# Tuning a minibinder against a bacterial HPt domain protein

The target was a bacterial HPt domain-containing protein.

Target sequence: MQEVQEVVQTIERLQHSFEDLAIRGLRSCGPDQLQVLSALHEELDRIGAAHLAGRLEDLIEKVRNDDRGSARALMRAQASLRVFERLVTLEAVEREMTLLQQVLSESEDL

The starting design was a 65-residue minibinder: QLSPATLFRLLSRYPRIELEFELQNLEDFFADAFADDGFFEAIFEGTLSEETVRSFFRRFRRLSQ

Predicted complex (target, then binder):
């Protein structure tokens, strides 16, 4: 339950960070932005979101190298984030259904 | 052409391991579907207005429902 809330907060921070990068322009991103992205990458590694972590790692490397491919890397990371968010939502719903069935089983005499 | 609802059903039908492979494919599909050389150049250079960027990402998030 708290695990899902922490993951949701990480997803929201990633979404805001990706928007901010696009507003700033990837060419203009420097050490401060890279530090934020690196911290989020560590969080994704802890969560086990390997595909999204890989996309974020690619973005970080391209931004660090001032690579024009960073714009595509950003969009690939955003697409991966969308799919990951849906998986987290499905997992959270499944856990809530399990808890509700336990409560209903204990309260059969509603 | 795959709608968000169709993608969700496809994601729901696969075993977890194969879902990870389909996530990779769907990531590439979404990135390519939004691929526009002028748009990518504007993202790199930072020439889009804040309003334009936030509007784009808001629509992107609505597709995730």
């Amino acid at each position: 339950m708290q695990e899902v809330q922490e993951v949701v907060q990480t997803i929201e921070r990633l979404q805001h960070s990706f928007e901010d990068l696009a507003i700033r322009g990837l060419r203009s991103c420097g050490p401060d932005q890279l530090q934020v992205l690196s911290a989020l990458h560590e969080e994704l590694d802890r969560i086990g979101a390997a595909h999204l972590a890989g996309r974020l790692e690619d973005l970080i490397e391209k931004v660090r190298n001032d690579d024009r491919g960073s714009a595509r890397a950003l969009m690939r990371a955003q697409a991966s984030l969308r799919v990951f968010e849906r998986l987290v939502t499905l997992e959270a719903v499944e856990r809530e259904m399990t808890l509700l069935q336990q409560v209903l089983s204990e309260s059969e005499d509603l | 052409q795959l709608s968000p609802a169709t993608l969700f059903r496809l994601l729901s039908r696969y075993p977890r391991i194969e879902l990870e492979f389909e996530l990779q494919n769907l990531e590439d599909f979404f990135a390519d579907a939004f691929a526009d050389d002028g748009f990518f150049e504007a993202i790199f250079e930072g020439t889009l207005s804040e309003e334009t960027v936030r509007s784009f990402f808001r629509r992107f998030r609505r597709l995730s429902q």

The site was a largely helical surface, where target A22, I23, L26, M75 and A79 offered nonpolar contacts amid arginines such as R27, R55, R68, R72 and R82. The binder met it with helices 2, 3 and 4. All structures and effects described here came from computational prediction, and none was confirmed by experiment.

## Candidate 1: L19S + R61K

Binder L19 lay against target L87, and binder R61 hydrogen-bonded to target Q15. With both substitutions made, predicted binding improved, and this became the running best.

S19 made no persistent contact, while K61 settled against target R82 despite their shared charge. Binder E27 gained a hydrogen bond to target H51 and contact with A79. That better seating of helix 2 may have mattered, though neither substitution could be credited alone.

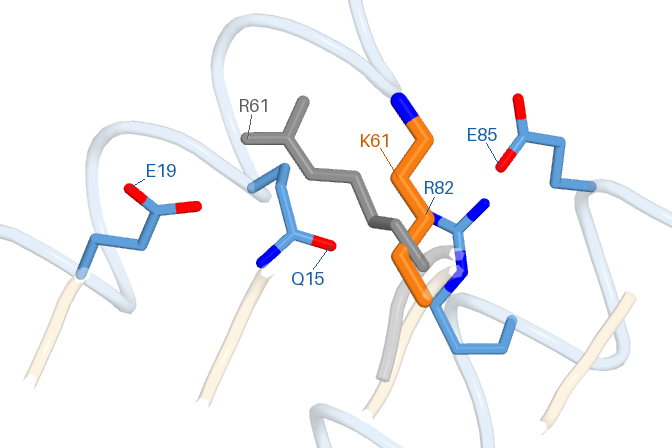
R61K near target Q15, E19, R82 and E85, with the old side chain gray, the new one orange and target residues blue. Only one of the repeated predictions is pictured each time, with dashes for its possible hydrogen bonds; a bond that most other predictions lack is treated as absent in the text.

## Candidate 2: I17W + L26A + F57Y

Binder I17 had no steady target contact, L26 touched target V83, and F57 nestled among target F18, E19, A22, M75 and Q78. The variant was predicted to be much the weaker binder and was dropped.

The pose shifted. W17 remained unengaged, A26 lost V83, and Y57 lost A22 and M75. Shortening the leucine or adding a hydroxyl in a partly nonpolar pocket could each have hurt.

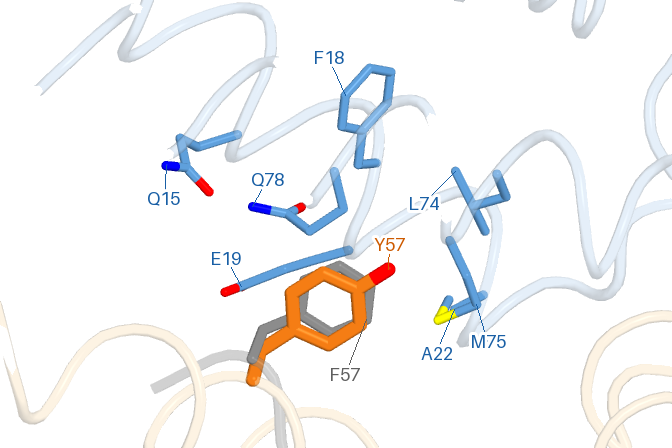
F57Y with target F18, E19, A22, M75 and Q78.

## Candidate 3: L2F + E18N + E41D

Binder L2 and E18 sat in loops without lasting target contacts, while E41 formed a salt bridge with target R68. With these substitutions, the target was expected to be held about equally tightly, so the running best stood.

The loop positions stayed uninvolved and D41 kept the bridge, suggesting that either acid could reach the flexible arginine.

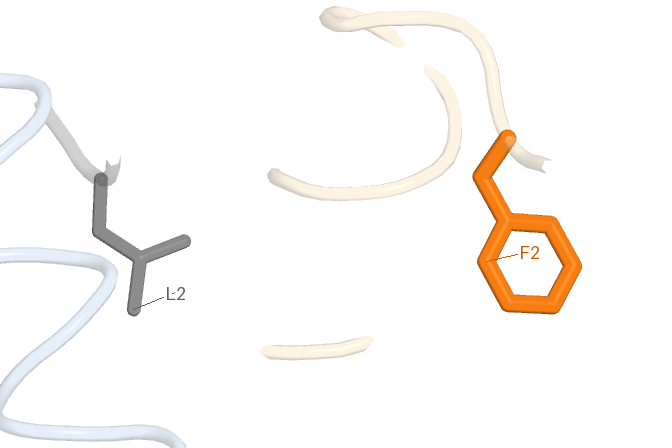
L2F, with the old binder laid onto the new pose and no target residue near enough to draw.

## Candidate 4: I17L + R54H + F57E

Binder I17 was uninvolved, R54 bridged target E19 and D20 while leaning on I23, and F57 occupied its pocket beside target A22. Had these substitutions been kept, predicted binding would have been severely compromised.

No reliable pose emerged, so new contacts could not be read. Plausibly, a short, mostly neutral histidine could not replace the arginine's bridges, and glutamate put a negative charge beside target E19 where a ring had fitted.

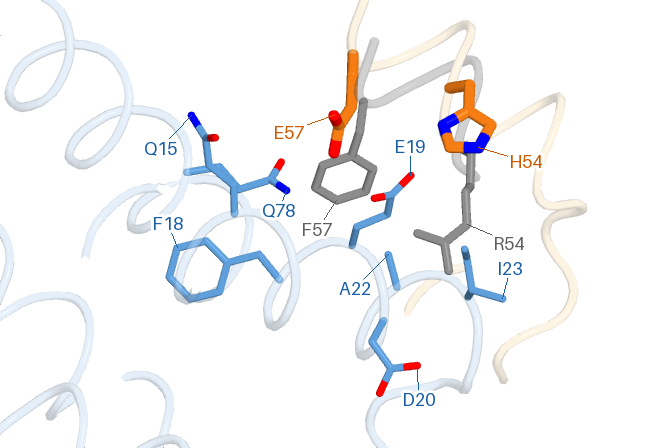
F57E and R54H with target F18, E19, D20, A22 and I23.

## Candidate 5: L7F + D28G + K61I

Binder L7 did not engage the target, D28 paired with target R76, and K61 rested on target R82. The variant was modelled as the weaker binder and was set aside.

None of the new residues held a contact, and the pose moved. Glycine removed a salt bridge and tends to loosen helices, a reasonable explanation, although losing the lysine's contact may have contributed.

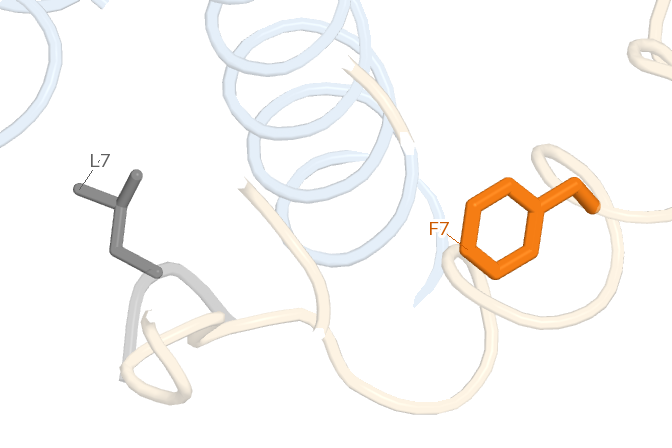
L7F, with the old binder laid onto the new pose and no target residue within drawing range.

## Candidate 6: F40Y + F44Y + F60V

Binder F40 covered target A71, R72 and M75. Binder F44 lay against target L26, R27, D66 and R68, with backbone hydrogen bonds to the first two, and binder F60 touched target Q78, A79 and R82. After these substitutions, the target was predicted to be held more tightly, making this the running best.

Y44 kept the backbone pairing and added hydrogen bonds to target D66, including its backbone. Y40 retained the same neighbors, and V60 touched only R82. The hydroxyl at 44 was the likeliest benefit, though it was not tested alone.

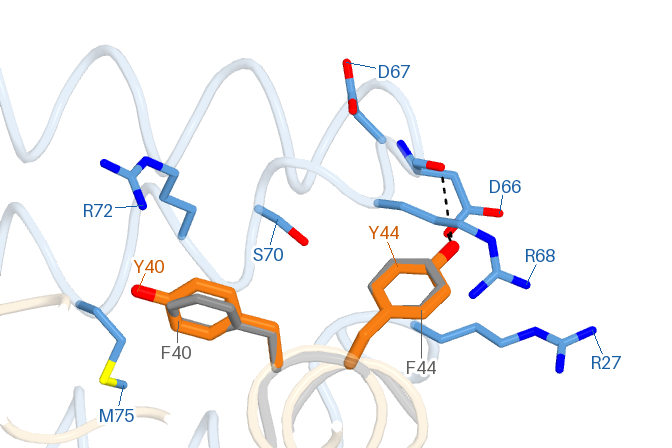
F44Y and F40Y with target R27, D66, R68, R72 and M75.

## Candidate 7: Y40R

Binder Y40 spanned target A71, R72 and M75. Putting arginine there improved predicted binding, and the substitution was carried forward.

R40 kept A71 and R72, while binder A35 picked up target M75 and binder E27 reached target R76. Binder Y44 lost its bond to the target D66 backbone, and binder F57 left target F18. Removing the ring may have let the end of helix 2 settle closer, but these mixed changes did not clearly explain a gain from arginine beside arginine.

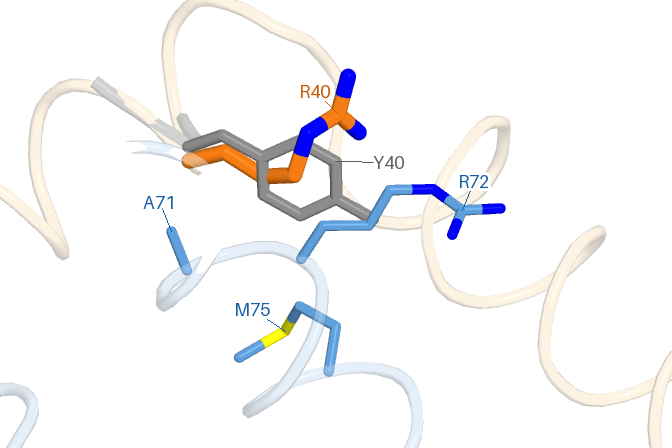
Y40R with target A71, R72 and M75.

## Candidate 8: R13A

Binder R13, in helix 1, had no regular contact with the target. The alanine variant was predicted to be neither stronger nor weaker and was not kept.

A hydrogen bond appeared between the A13 backbone and target R86, apparently too peripheral to matter.

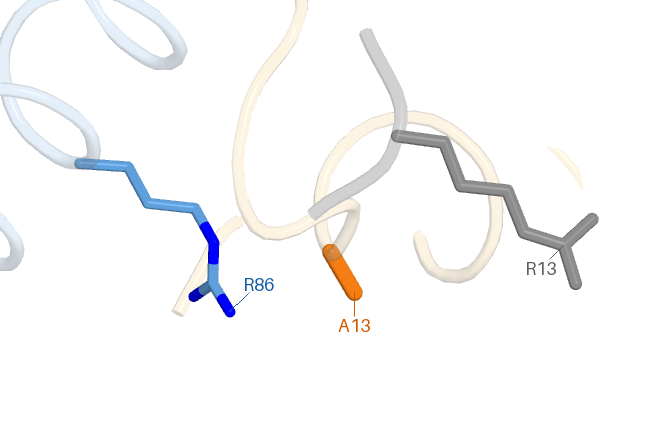
R13A and target R86, with the old binder laid onto the new pose.

## Candidate 9: A31D + D32E

Binder A31 sat against target M75, and D32 formed a salt bridge with target R72. With this pair adopted, the modelled hold on the target would have been far weaker.

D31 took over the bridge, E32 found no partner, and the pose shifted, breaking the hydrogen bonds from binder E20 and E27 to target H51. Moving the bridge by one residue probably pulled helix 2 out of position, and a charge was an unlikely match for methionine.

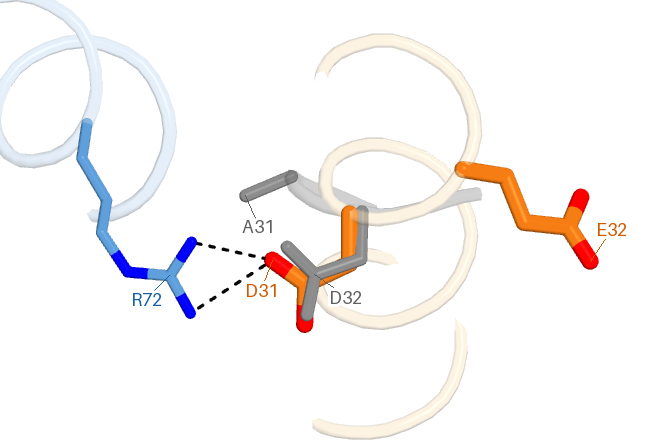
A31D and D32E near target R72, with the old binder laid onto the new pose.

## Candidate 10: L23E + R40Y + S64L

Binder L23 touched target H51 and V83, R40 touched target A71 and R72, and S64 touched target R82. Together, the substitutions sharply reduced predicted binding and were discarded.

E23 only grazed target R55, the pose moved, and both hydrogen bonds to H51 disappeared. Y40 regained target M75, and L64 stayed on R82. Placing a charge at a nonpolar contact was a likely cause, compounded by undoing Y40R.

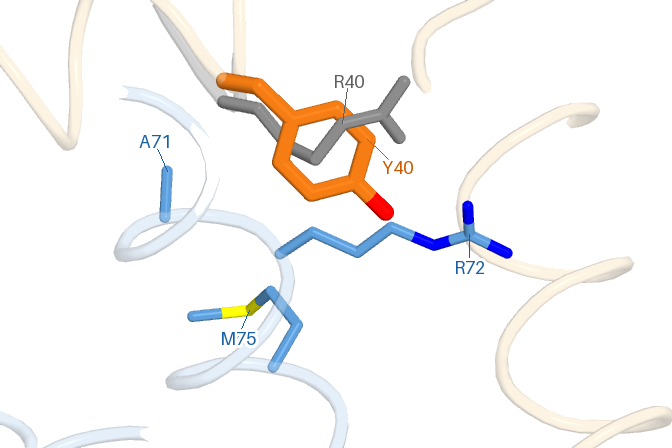
R40Y with target A71, R72 and M75.

## Candidate 11: D32L

Binder D32 was paired with target R72. The leucine variant was computed to be a far weaker binder, leaving the running best in place.

L32 made no stable contact. Farther along helix 2, binder E20 lost its hydrogen bond to target H51, and binder E27 lost target R76 and S80. This lone substitution suggested that the aspartate's salt bridge helped position the whole helix.

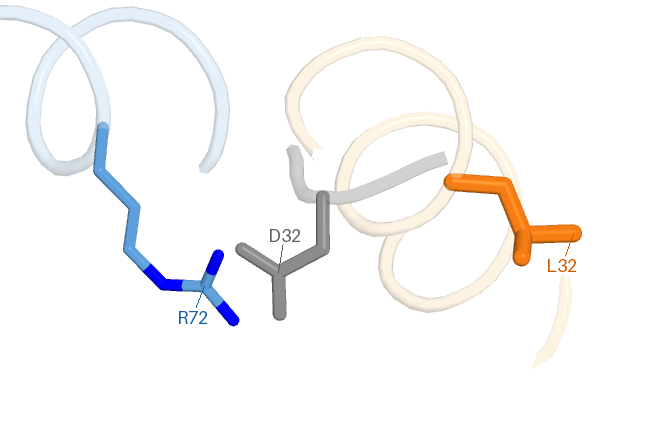
D32L with target R72.

## Candidate 12: D28N + A31I + I43F

Binder D28 bridged target R72 and R76, and A31 touched target M75. Binder I43 lay on target A22 and L26, hydrogen-bonding to the latter backbone to backbone. Carrying these substitutions, the binder was expected to hold the target much more weakly, and they were not adopted.

N28 and I31 both lost contact, as the hydrogen bonds to target H51 gave way. F43 kept the backbone bond but traded side-chain contact with L26 for target L74. Lost charge and added bulk were both plausible causes.

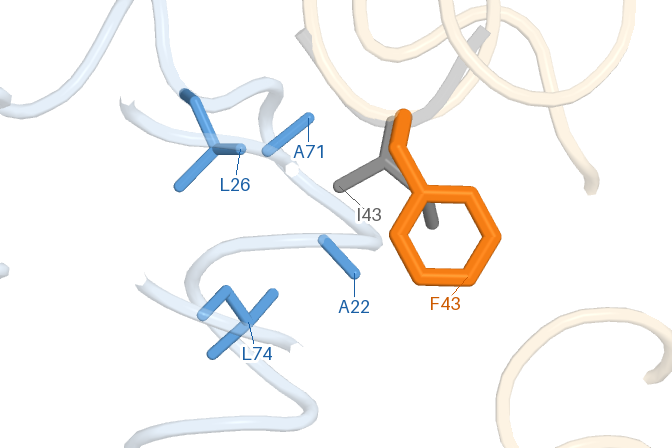
I43F with target A22, L26, A71 and L74.

## Candidate 13: S64L

Binder S64, at the end of helix 4, lay against target R82. Leucine here compromised predicted binding, so serine stayed.

L64 reached both R82 and target A79, while binder V60 moved from R82 to target Q78. The larger side chain may have crowded its neighbor, so the extra contact brought no net benefit.

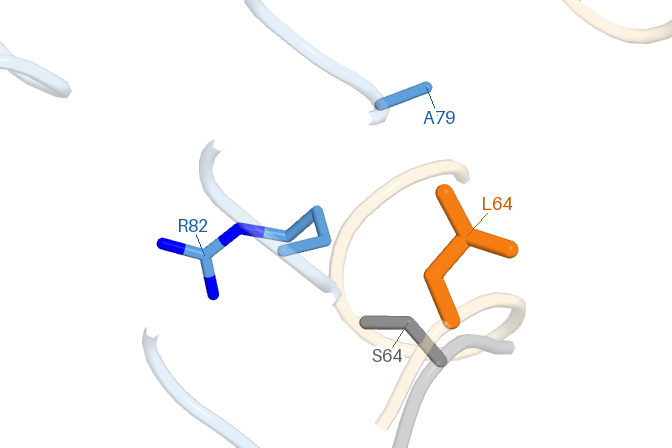
S64L with target A79 and R82.

## Candidate 14: L23V

Binder L23 spanned target H51 and V83. The valine variant came out as the weaker binder in the prediction and was passed over.

V23 kept H51 but lost V83, and binder F30 lost target M75 and Q78. Nonpolar character alone seemed insufficient without leucine's reach.

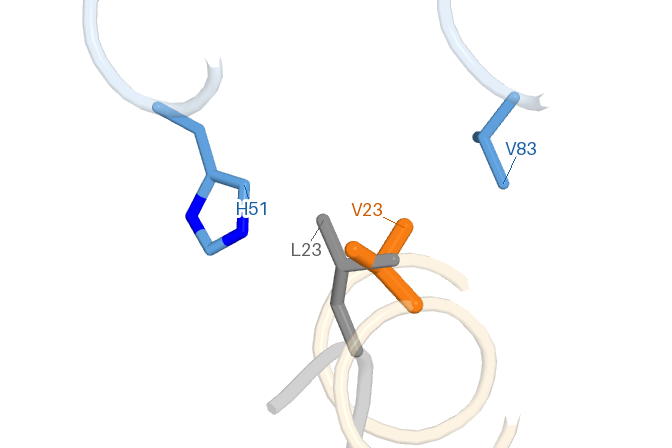
L23V with target H51 and V83.

## Candidate 15: R40Y + K61R

Binder R40 touched target A71 and R72, and K61 lay beside target R82. With both substitutions, the target was predicted to be held more weakly, and the running best stood.

R61 formed salt bridges with target E12 and E85 while remaining beside R82. Y40 reclaimed target M75, and the binder A35 and E27 contacts gained in candidate 7 vanished. The new bridges apparently did not offset that reversal.

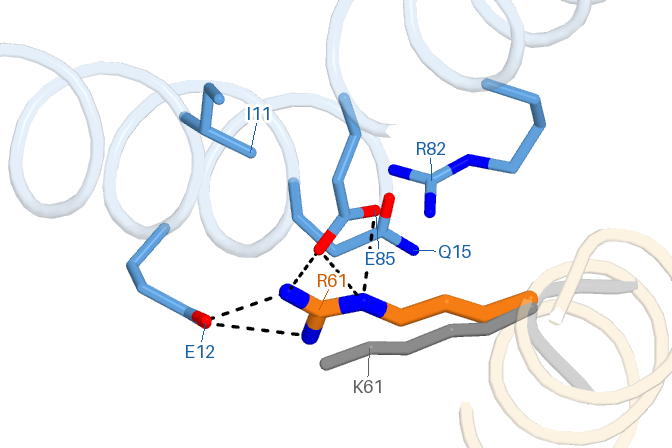
K61R with target E12, Q15, R82 and E85.

## Candidate 16: L23Q + D28R + R40Y

Binder L23 contacted target H51 and V83, D28 bridged target R72 and R76, and R40 lay on target A71 and R72. These substitutions lowered predicted binding and were not retained.

Y40 kept both neighbors, but Q23 and R28 disengaged and the pose shifted. Arginine at 28 was probably repelled by the aspartate's former partners, though all three changes could have contributed.

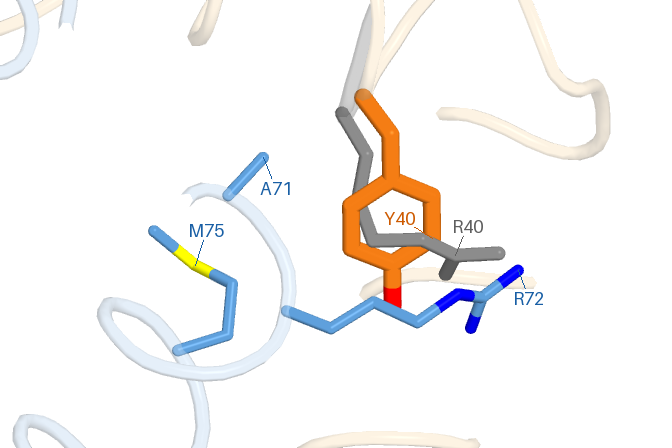
R40Y with target A71, R72 and M75.

## Candidate 17: P4E

Binder P4, in helix 1, made no consistent target contact. The glutamate variant was predicted to bind about as well, so the running best was unchanged.

E4 also stayed clear of the target, consistent with a position outside the interface.

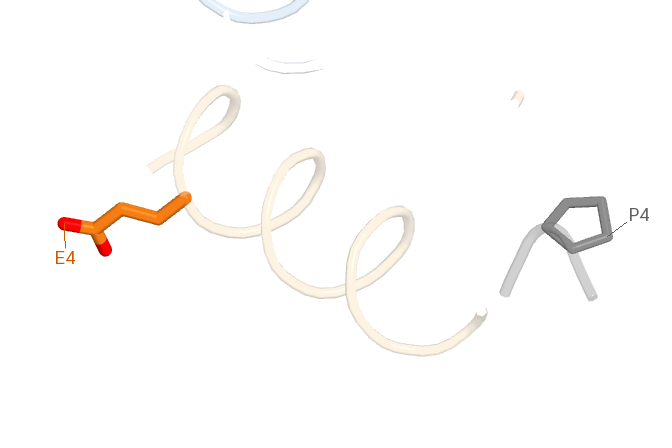
P4E, with the old binder laid onto the new pose and no target residue close enough to show.

## The overall best design

Candidate 7 was the overall best, differing from the start by L19S + F40R + F44Y + F60V + R61K. It was predicted to bind far better, with a confidently modelled interface.

Its sequence was: QLSPATLFRLLSRYPRIESEFELQNLEDFFADAFADDGFREAIYEGTLSEETVRSFFRRVKRLSQ

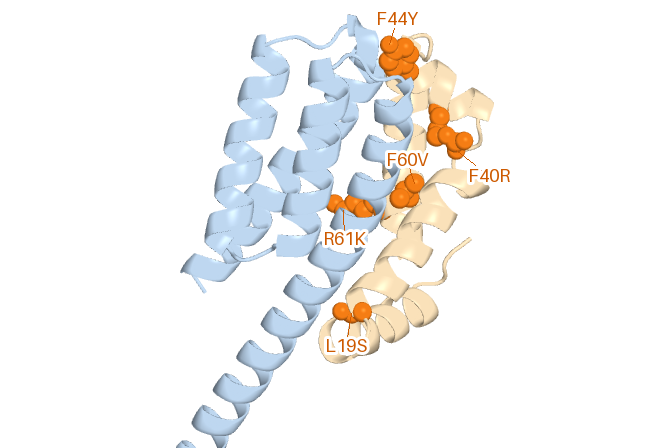
The final complex, with the target pale blue, the binder pale orange and side chains differing from the start as orange spheres.

## What the target wanted

The predictions favored acids along binder helix 2: E20 and E27 at target H51, E27 also at R55, and D28 and D32 facing target R72 and R76. Aspartate at 32 had the most direct support. Among these acids, the preferred design kept leucine at 23 to reach target V83, F30 on target M75 and A79, and a small alanine at 31.

On helix 3, they favored arginine over tyrosine at 40, acids at 41 and 45 facing target R68, and I43 and Y44 pairing with the target backbone, with Y44 also bonding to target D66. On helix 4, the best design kept R54 against target E19 and D20, phenylalanine at 57 beside target A22, and a small serine at 64. Several of these preferences rested on grouped substitutions and remained tentative.

The predictions argued against removing or moving the helix 2 charges, shortening L23 or making it polar, making F57 polar, and adding bulk at 64. Binder positions 2, 4, 13 and 18 tolerated the substitutions tried but offered no predicted gain.